# Mutating a nanobody against bacterial Cas2

The nanobody covers a mixed surface on Cas2, a bacterial CRISPR-associated endoribonuclease. A helix presents lysine and arginine among hydrophobic and aromatic side chains, and the site extends over a methionine-bearing strand and neighbouring loops.

Target sequence: MRIVLFFDLPTKTAKNKRDYIRFRKYLLNEGFEMMQWSVYTRICNNHESMEKRMNLVQKNLPPKGSVRALPVTEKQYTNMRLMLGEKTSNEEHLKINQMTLF

Starting nanobody (VHH, 125 residues): DVQLVESGGGLVQPGGSLRLSCAASGFTFSNYAMGWFRQAPGKEREFIGAISPVENRTYYADSEQGRFTISRDNSKNTLYLQMNSLRPEDTAVYYCAKADHRPPGDDFRDWVDYWGQGTLVTVSS

Predicted starting complex, target first:
Amino acid sequence: MRIVLFFDLPTKTAKNKRDYIRFRKYLLNEGFEMMQWSVYTRICNNHESMEKRMNLVQKNLPPKGSVRALPVTEKQYTNMRLMLGEKTSNEEHLKINQMTLF
Amino acid sequence: DVQLVESGGGLVQPGGSLRLSCAASGFTFSNYAMGWFRQAPGKEREFIGAISPVENRTYYADSEQGRFTISRDNSKNTLYLQMNSLRPEDTAVYYCAKADHRPPGDDFRDWVDYWGQGTLVTVSS
């Protein structure tokens, strides 16, 4: 299973930027990988592990903005199509298509 | 410990070319945006351009378009600056910069958290 996480956070003030950096670093430290602009993914071993991870992210949210998390199966993720662009270095090892998001 | 080590600077004739490198260590290189700045004597540090951690998207200061090319090799943890058609006014210390991946439209300088020590480029006949 994977979590696909999307965020849109304010960046106008110095506090906004600190909150952005803190949340991004939290995601990276917790095993999320950047797929593309503001889109992060994390492999989870099973449903229980995925639910635990979702709850931990909920407890570490920044104070403002939007954060969305979508659980997907590995089959769904490997079937993702790269409609435009090039694979990331992490994706090169898995030979998966990258989806472009707005 | 984060380290950014620039190299490839030196003396070059006007019209010449030079390729700068920035070797990065102490962090996961592929997670961070990277950029180049320069500082001429008596001037403030000037933004040249940056490259995203994914998609290899580059963007440049308006004044630098057409002569300079930024690239990165995530397998070697290295950032590059290819400089062509060099002019005496390009004489400066060139700095590598590490930044969090920033939203489009923001000033890249505001997101820099580490600077290299710089490498001197001198363009003179």

All structures and binding outcomes here come from computational prediction, and none has been measured. Numbering runs sequentially along each chain and follows no antibody scheme.

At the start, the binder's CDR1 and CDR3 meet the helix, while CDR2 reaches target M34 on the strand and target T88 in a loop. Each variant is made from the incumbent, the best design so far, and is compared with it. Mutations always refer to the binder.

## 1. P53T

P53 in CDR2 rests against target M34. Replacing it with threonine is predicted to be damaging, so the starting design remains the incumbent. T53 still touches the methionine, and the contacts do not explain the loss. Proline may help by restricting the shape of the loop.

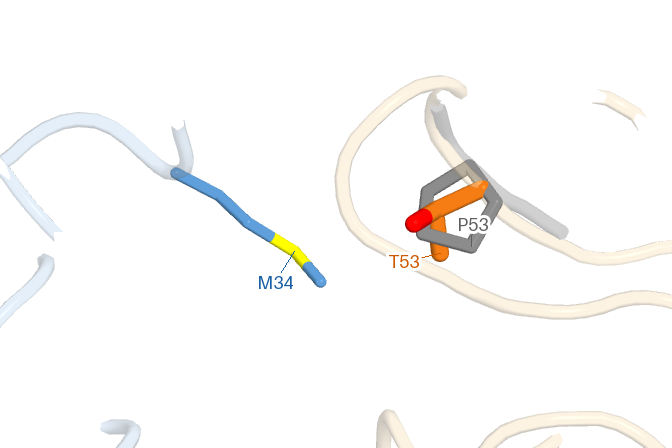
P53T beside target M34, with the old side chain in gray, the new one in orange and target residues in blue. Each close-up shows one of several predicted models, with close polar atoms joined by dashes; a bond that most other predictions lack is treated as absent in the text.

## 2. V54T, D100E, P104M

V54 in CDR2 touches target T88. In CDR3, D100 lies against target I21 and forms a salt bridge with target R24, while P104 has no persistent contact. Together the mutations are predicted to be damaging and are dropped. The variant cannot be placed reliably on Cas2, and no single mutation can be blamed.

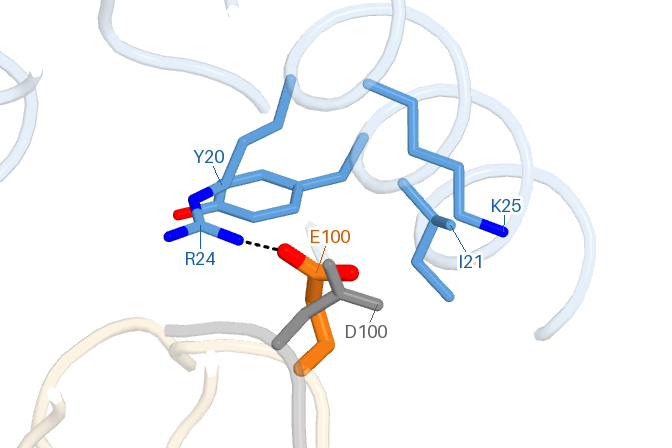
D100E with target Y20, I21, R24 and K25.

## 3. P103E

P103 in CDR3 makes no lasting contact with the target. Glutamate here is predicted to be damaging, and proline stays.

E103 finds no partner either, but the binder shifts. N31 leaves target R24 and L28 for target M34, which P53 no longer touches. Binder Y32 gains a hydrogen bond to target R24 and contact with target W37. The proline may therefore shape CDR3 in a way that positions the other loops.

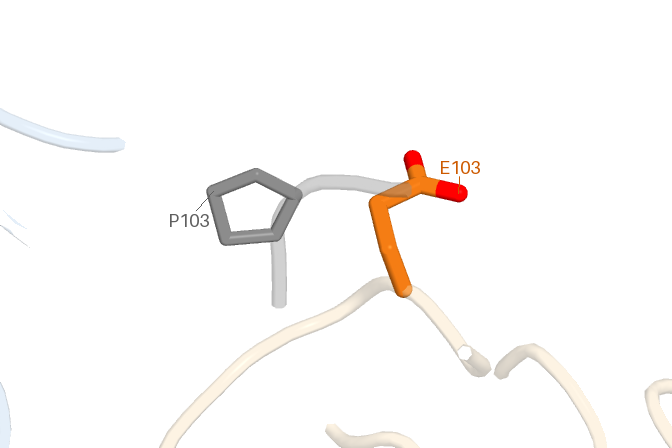
P103E, with the old binder laid onto the new pose and no target residue near enough to draw.

## 4. E55G

E55 in CDR2 only grazes target Q36. Removing its side chain is predicted to be damaging, and the incumbent stands. No dependable bound arrangement emerges. So faint a contact hardly explains the result, but glycine may loosen the loop.

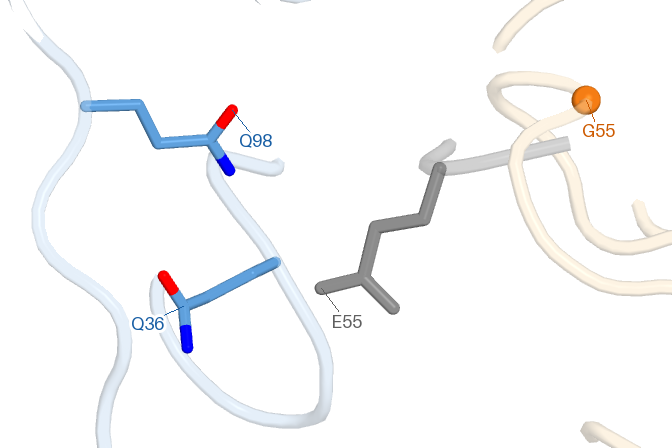
E55G laid onto the earlier design's pose, with target Q36 and Q98.

## 5. R102K, P103A, D110Y

Within CDR3, R102 brushes target W37, P103 has no steady partner, and D110 lies against target K17 in a salt bridge. The combination is predicted to be strongly damaging and is discarded. Its position on the target is uncertain. Losing the acid beside a lysine could matter, as could losing the proline, but the effects are not separated.

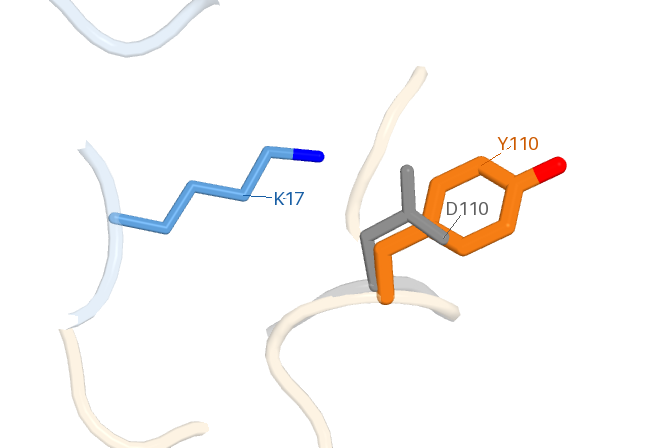
D110Y laid onto the earlier design's pose, with target K17.

## 6. Y32L

Y32 in CDR1 makes only glancing contact with target R24 and K25. The change to leucine is predicted to be strongly damaging, so tyrosine is retained. No trustworthy pose is obtained. The loss exceeds what the old contacts suggest, and the aromatic ring may be supporting the binder's own loops.

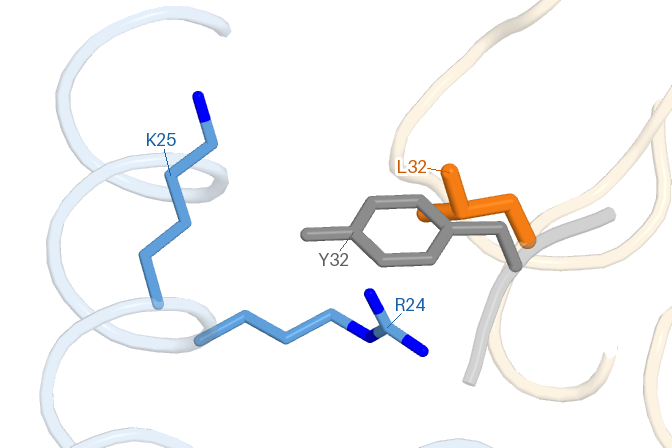
Y32L with target R24 and K25.

## 7. E55G, D100E

E55 skims target Q36, while D100 touches target I21 and pairs with target R24. This double mutation is predicted to be damaging and is not kept. Its binding geometry is unresolved. E55G alone gives a similar result, so the variant says little about glutamate at position 100.

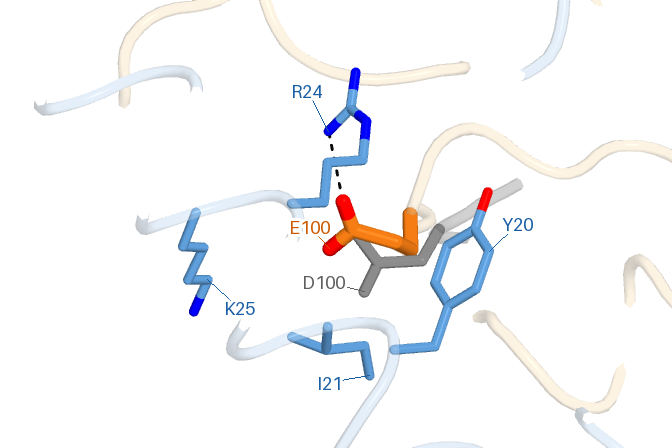
D100E shown among target Y20, I21, R24 and K25.

## 8. W111A

W111 in CDR3 nestles against target T11 in a loop and target K17, Y20 and I21 on the helix. Cutting it back to alanine is predicted to be strongly damaging, and tryptophan stays. The variant has no reliable placement. A methyl group probably cannot replace the broad indole ring, which suits this patch of aromatic and aliphatic surface.

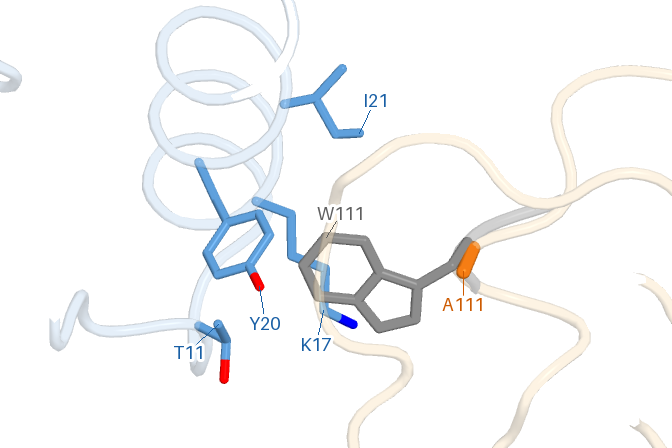
W111A laid onto the earlier design's pose, with target T11, K17, Y20 and I21.

## 9. P103D, P104G, W111Y

Neither CDR3 proline holds a steady contact, whereas W111 covers target T11, K17, Y20 and I21. Changing all three is predicted to be strongly damaging, leaving the starting design as incumbent. The new contacts cannot be read with confidence. Tyrosine may be too small for the patch, though replacing both prolines could also disorder the loop.

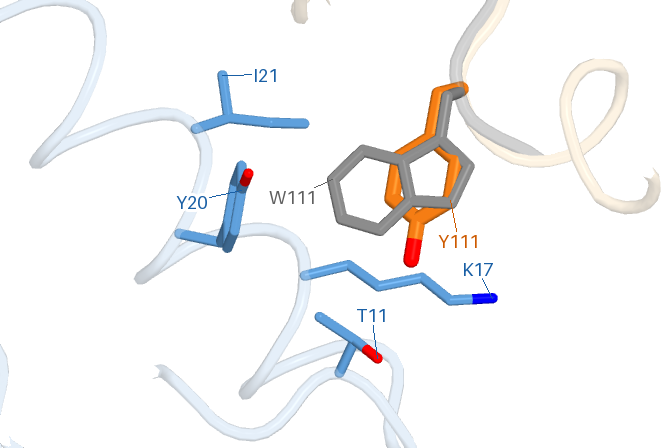
W111Y overlaid on the earlier design's pose, with target T11, K17, Y20 and I21.

## 10. N31W

N31 in CDR1 makes a backbone hydrogen bond with target R24 and touches target L28. Tryptophan here is predicted to be advantageous, and this variant becomes the incumbent.

W31 keeps those interactions and also reaches target N29, although binder D110 loses its salt bridge with target K17. The larger side chain plausibly helps by covering more of the helix around the leucine.

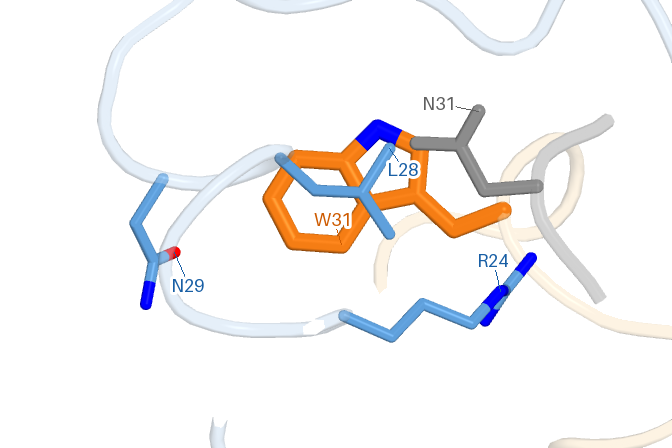
N31W with target R24, L28 and N29.

## 11. W31N, D100E, P104D

W31, which reverts to asparagine, contacts target R24, L28 and N29. D100 meets target I21 and R24, and P104 has no lasting contact. The set is predicted to be advantageous, and all three mutations are carried forward.

The pose shifts. N31 keeps target R24 and L28 but gives up target N29. E100 retains the aspartate's contacts and also lies against target K25, forming a salt bridge with it. D104 has no steady partner. Elsewhere, binder S52 gains a hydrogen bond to target W37, D107 settles against target K17, and D110 recovers its salt bridge with that lysine.

Glutamate's longer reach and the added negative charge at 104 may suit the basic helix. However, D100E also appears in the losing variants 2 and 7, so the credit belongs to the combination.

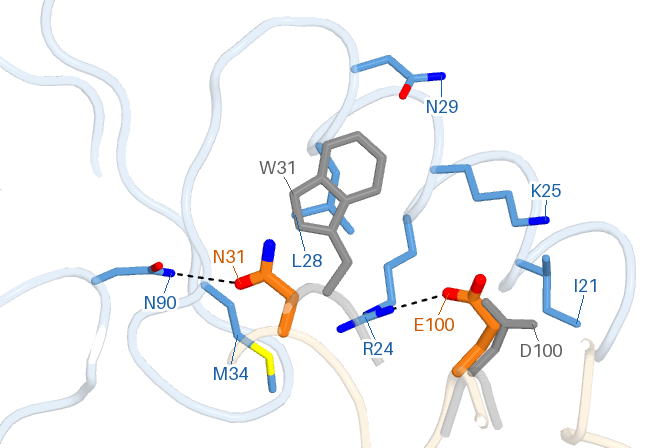
D100E and W31N with target I21, R24, K25, L28, N29, M34 and N90.

## 12. P53I, H101N, D107A

In the new incumbent, P53 touches target M34 and W37. In CDR3, H101 leans on target Y20 and D107 forms a salt bridge with target K17. Mutating them together is predicted to be strongly damaging, and none of the changes is kept. No convincing pose results. The variant removes a loop constraint, a ring contact and a charge pair, any of which might contribute.

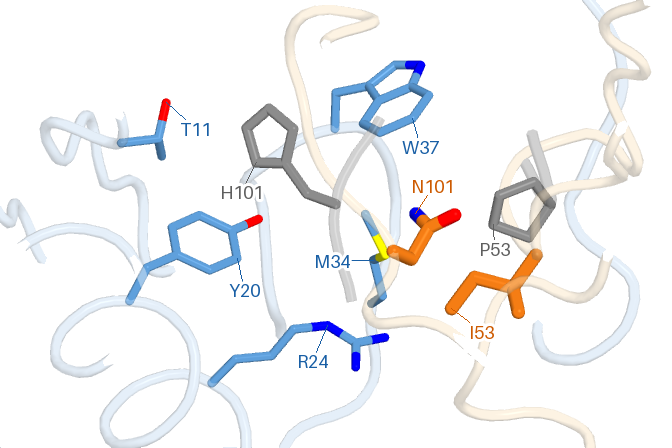
H101N and P53I with target T11, Y20, R24, M34 and W37.

## 13. R102F

R102 in CDR3 now lies against target W37. Phenylalanine in its place is predicted to be strongly damaging, so arginine stays.

F102 still touches the tryptophan, but binder S52 loses its hydrogen bond to that residue and V54 parts from target M34. A flexible, positively charged side chain may suit the indole better than a rigid ring, which appears to disturb the seating of CDR2.

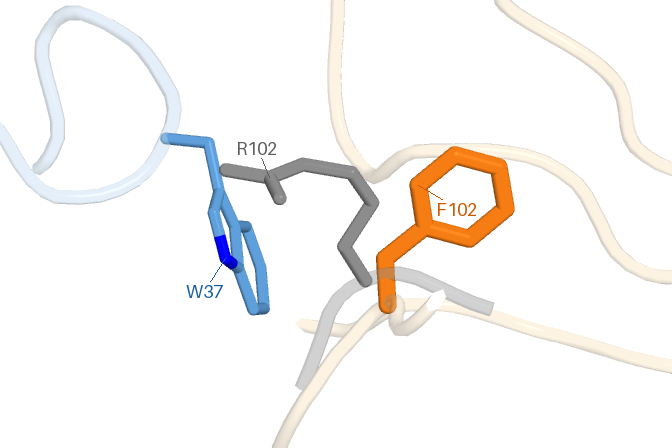
R102F with target W37.

## 14. V54I, R102V, G105D

V54 touches target M34 and Q36, R102 rests on target W37, and G105 in CDR3 has no regular contact. This variant is predicted to be damaging and is set aside.

I54 reaches target M34, M35 and T88, V102 scarcely meets target W37, and D105 finds no partner. Binder H101 gains a hydrogen bond to target Y20, but A33 and S52 lose their interactions with target W37, and D107 no longer presses against target K17. Poorer coverage of the tryptophan is a plausible cause, though no mutation is isolated.

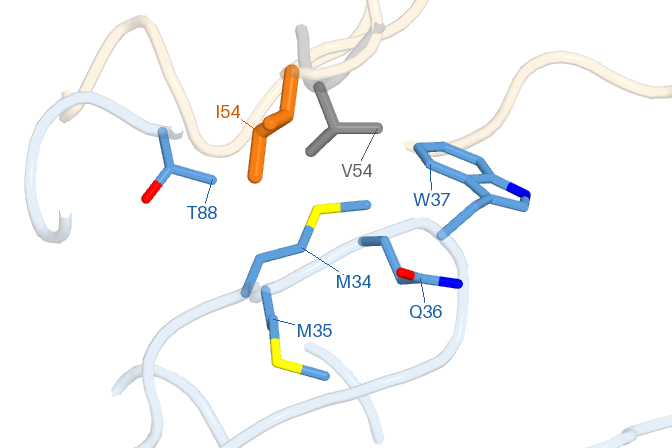
V54I with target M34, M35, Q36, W37 and T88.

## 15. Y32W, D107G

Y32 lightly contacts target R24 and L28, while D107 pairs with target K17. The two mutations are predicted to be strongly damaging, and the incumbent holds.

W32 sits against target K25, and G107 has no stable contact. Binder E100 loses its close fit with target K25 and its salt bridge with target R24, and S52 loses its hydrogen bond to target W37. The bigger ring may crowd E100, and the missing acid at 107 may add to the cost.

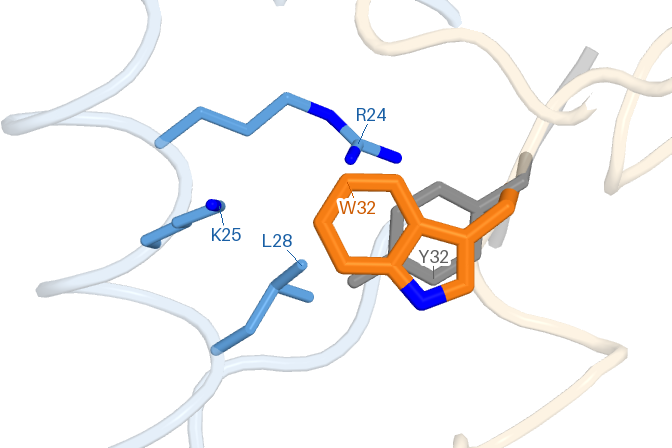
Y32W with target R24, K25 and L28.

## 16. S52M, R102K

S52 in CDR2 hydrogen-bonds to target W37, which R102 also touches. The pair of mutations is predicted to be tolerated, with essentially no change, and the incumbent is kept.

M52, K102 and now H101 all contact that tryptophan, while binder A33 leaves it. E100 loses its salt bridge with target R24 and its close fit with target K25. New nonpolar contact may offset these losses, and lysine preserves the long, cationic character of position 102.

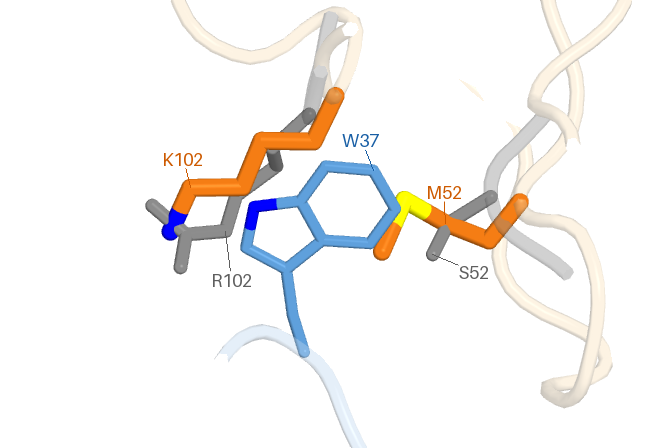
S52M and R102K with target W37.

## 17. D107Y

D107 lies alongside target K17 and forms a salt bridge with it. On its own, the change to tyrosine is predicted to be strongly damaging, and aspartate is retained. Y107 makes no sustained contact. Loss of the charge pair is the likely reason, consistent with variants 12 and 15, which also remove this acid.

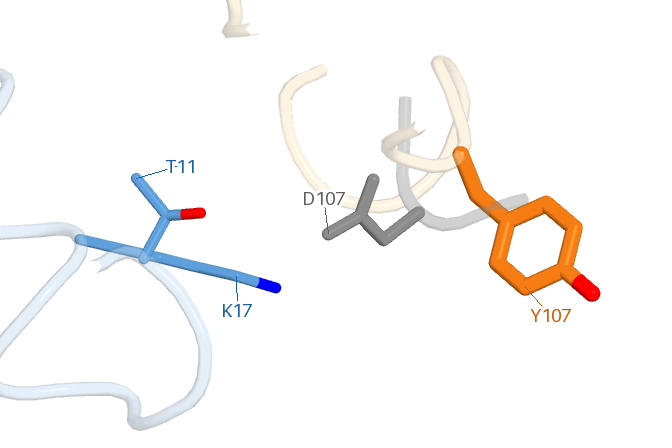
D107Y with target T11 and K17.

## 18. V54P, D113S

V54 contacts target M34 and Q36, and D113, late in CDR3, forms a salt bridge with target K25. Together the mutations are predicted to be advantageous, and both enter the incumbent.

P54 touches target M34 and T88, and neighbouring P53 gains a backbone hydrogen bond with target W37. S113 has no steady contact, and E100 loses its salt bridges with target R24 and K25, along with its close fit against the lysine. A stiffer CDR2 may seat well enough to outweigh these losses, but neither mutation is tested alone.

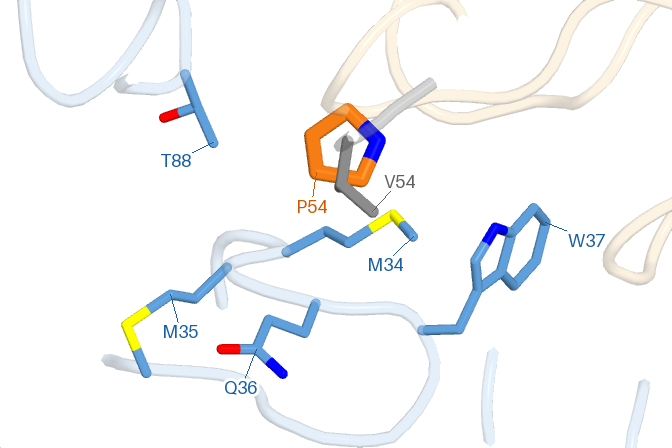
V54P with target M34, M35, Q36, W37 and T88.

## 19. D104R, S113D

Neither D104 nor S113 in CDR3 holds a persistent contact. Reversing the charge at 104 while restoring aspartate at 113 is predicted to be strongly damaging, and the variant is rejected.

R104 just grazes target T11. Salt bridges return between D113 and target K25, E100 and target R24 and K25, and D110 and target K17, so the contacts do not account for the loss. Since earlier incumbents carry D113, suspicion falls on R104, whose positive charge may be unwelcome near the basic helix.

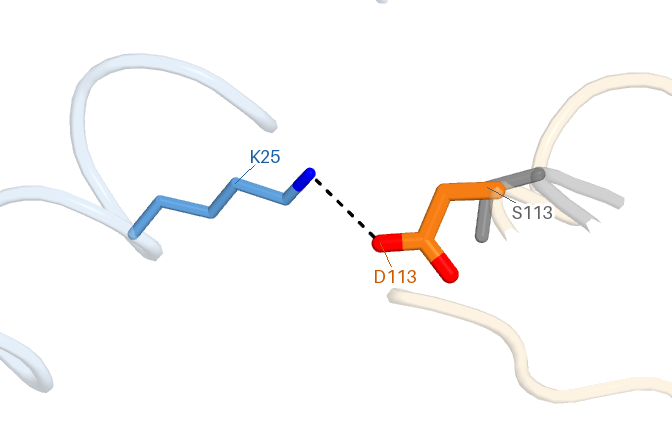
S113D with target K25.

## The best design

Variant 18 is the best overall, differing from the start by V54P, D100E, P104D and D113S. It is predicted to be a large improvement on the starting nanobody, with moderate confidence in the modelled interface.

Final sequence: DVQLVESGGGLVQPGGSLRLSCAASGFTFSNYAMGWFRQAPGKEREFIGAISPPENRTYYADSEQGRFTISRDNSKNTLYLQMNSLRPEDTAVYYCAKAEHRPDGDDFRDWVSYWGQGTLVTVSS

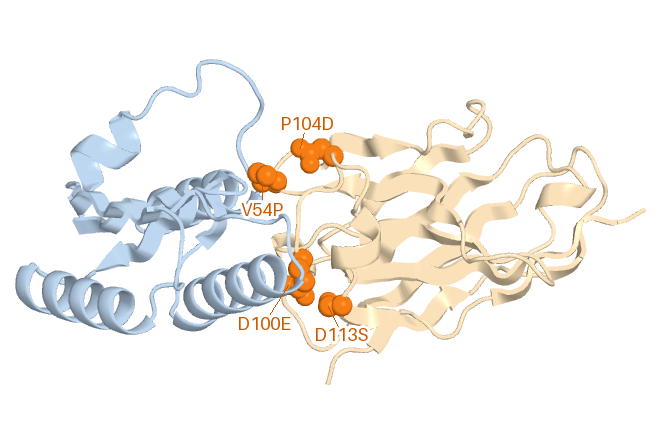
The whole final complex, with the target in pale blue, the binder in pale orange and side chains that differ from the start as orange spheres.

## What this target wants from a binder

Along the helix, the predictions favor tryptophan at binder position 111, covering target T11, K17, Y20 and I21, and an acid at 107 to pair with target K17. Single mutations support both. Binder D110, H101 and E100 add contact with target K17, Y20 and I21, respectively. Position 31 keeps its backbone hydrogen bond with target R24 as either asparagine or tryptophan, with tryptophan preferred in the starting background.

Around target M34 and W37, the predictions favor a close-fitting CDR2, with proline at 53 and, alongside D113S, proline at 54. Binder A33, S52 and R102 also gather around the target's tryptophan. A long cationic side chain appears to suit 102, where lysine is tolerated together with methionine at 52.

The predictions argue against alanine at 111, removing the acid at 107, phenylalanine at 102, threonine at 53 and probably a positive charge at 104. They also favor keeping Y32, E55 and P103, which may support the loops despite little or no direct contact. Extra salt bridges do not guarantee better predicted binding: the best design lacks those to target R24 and K25, and a variant that regains them fares far worse.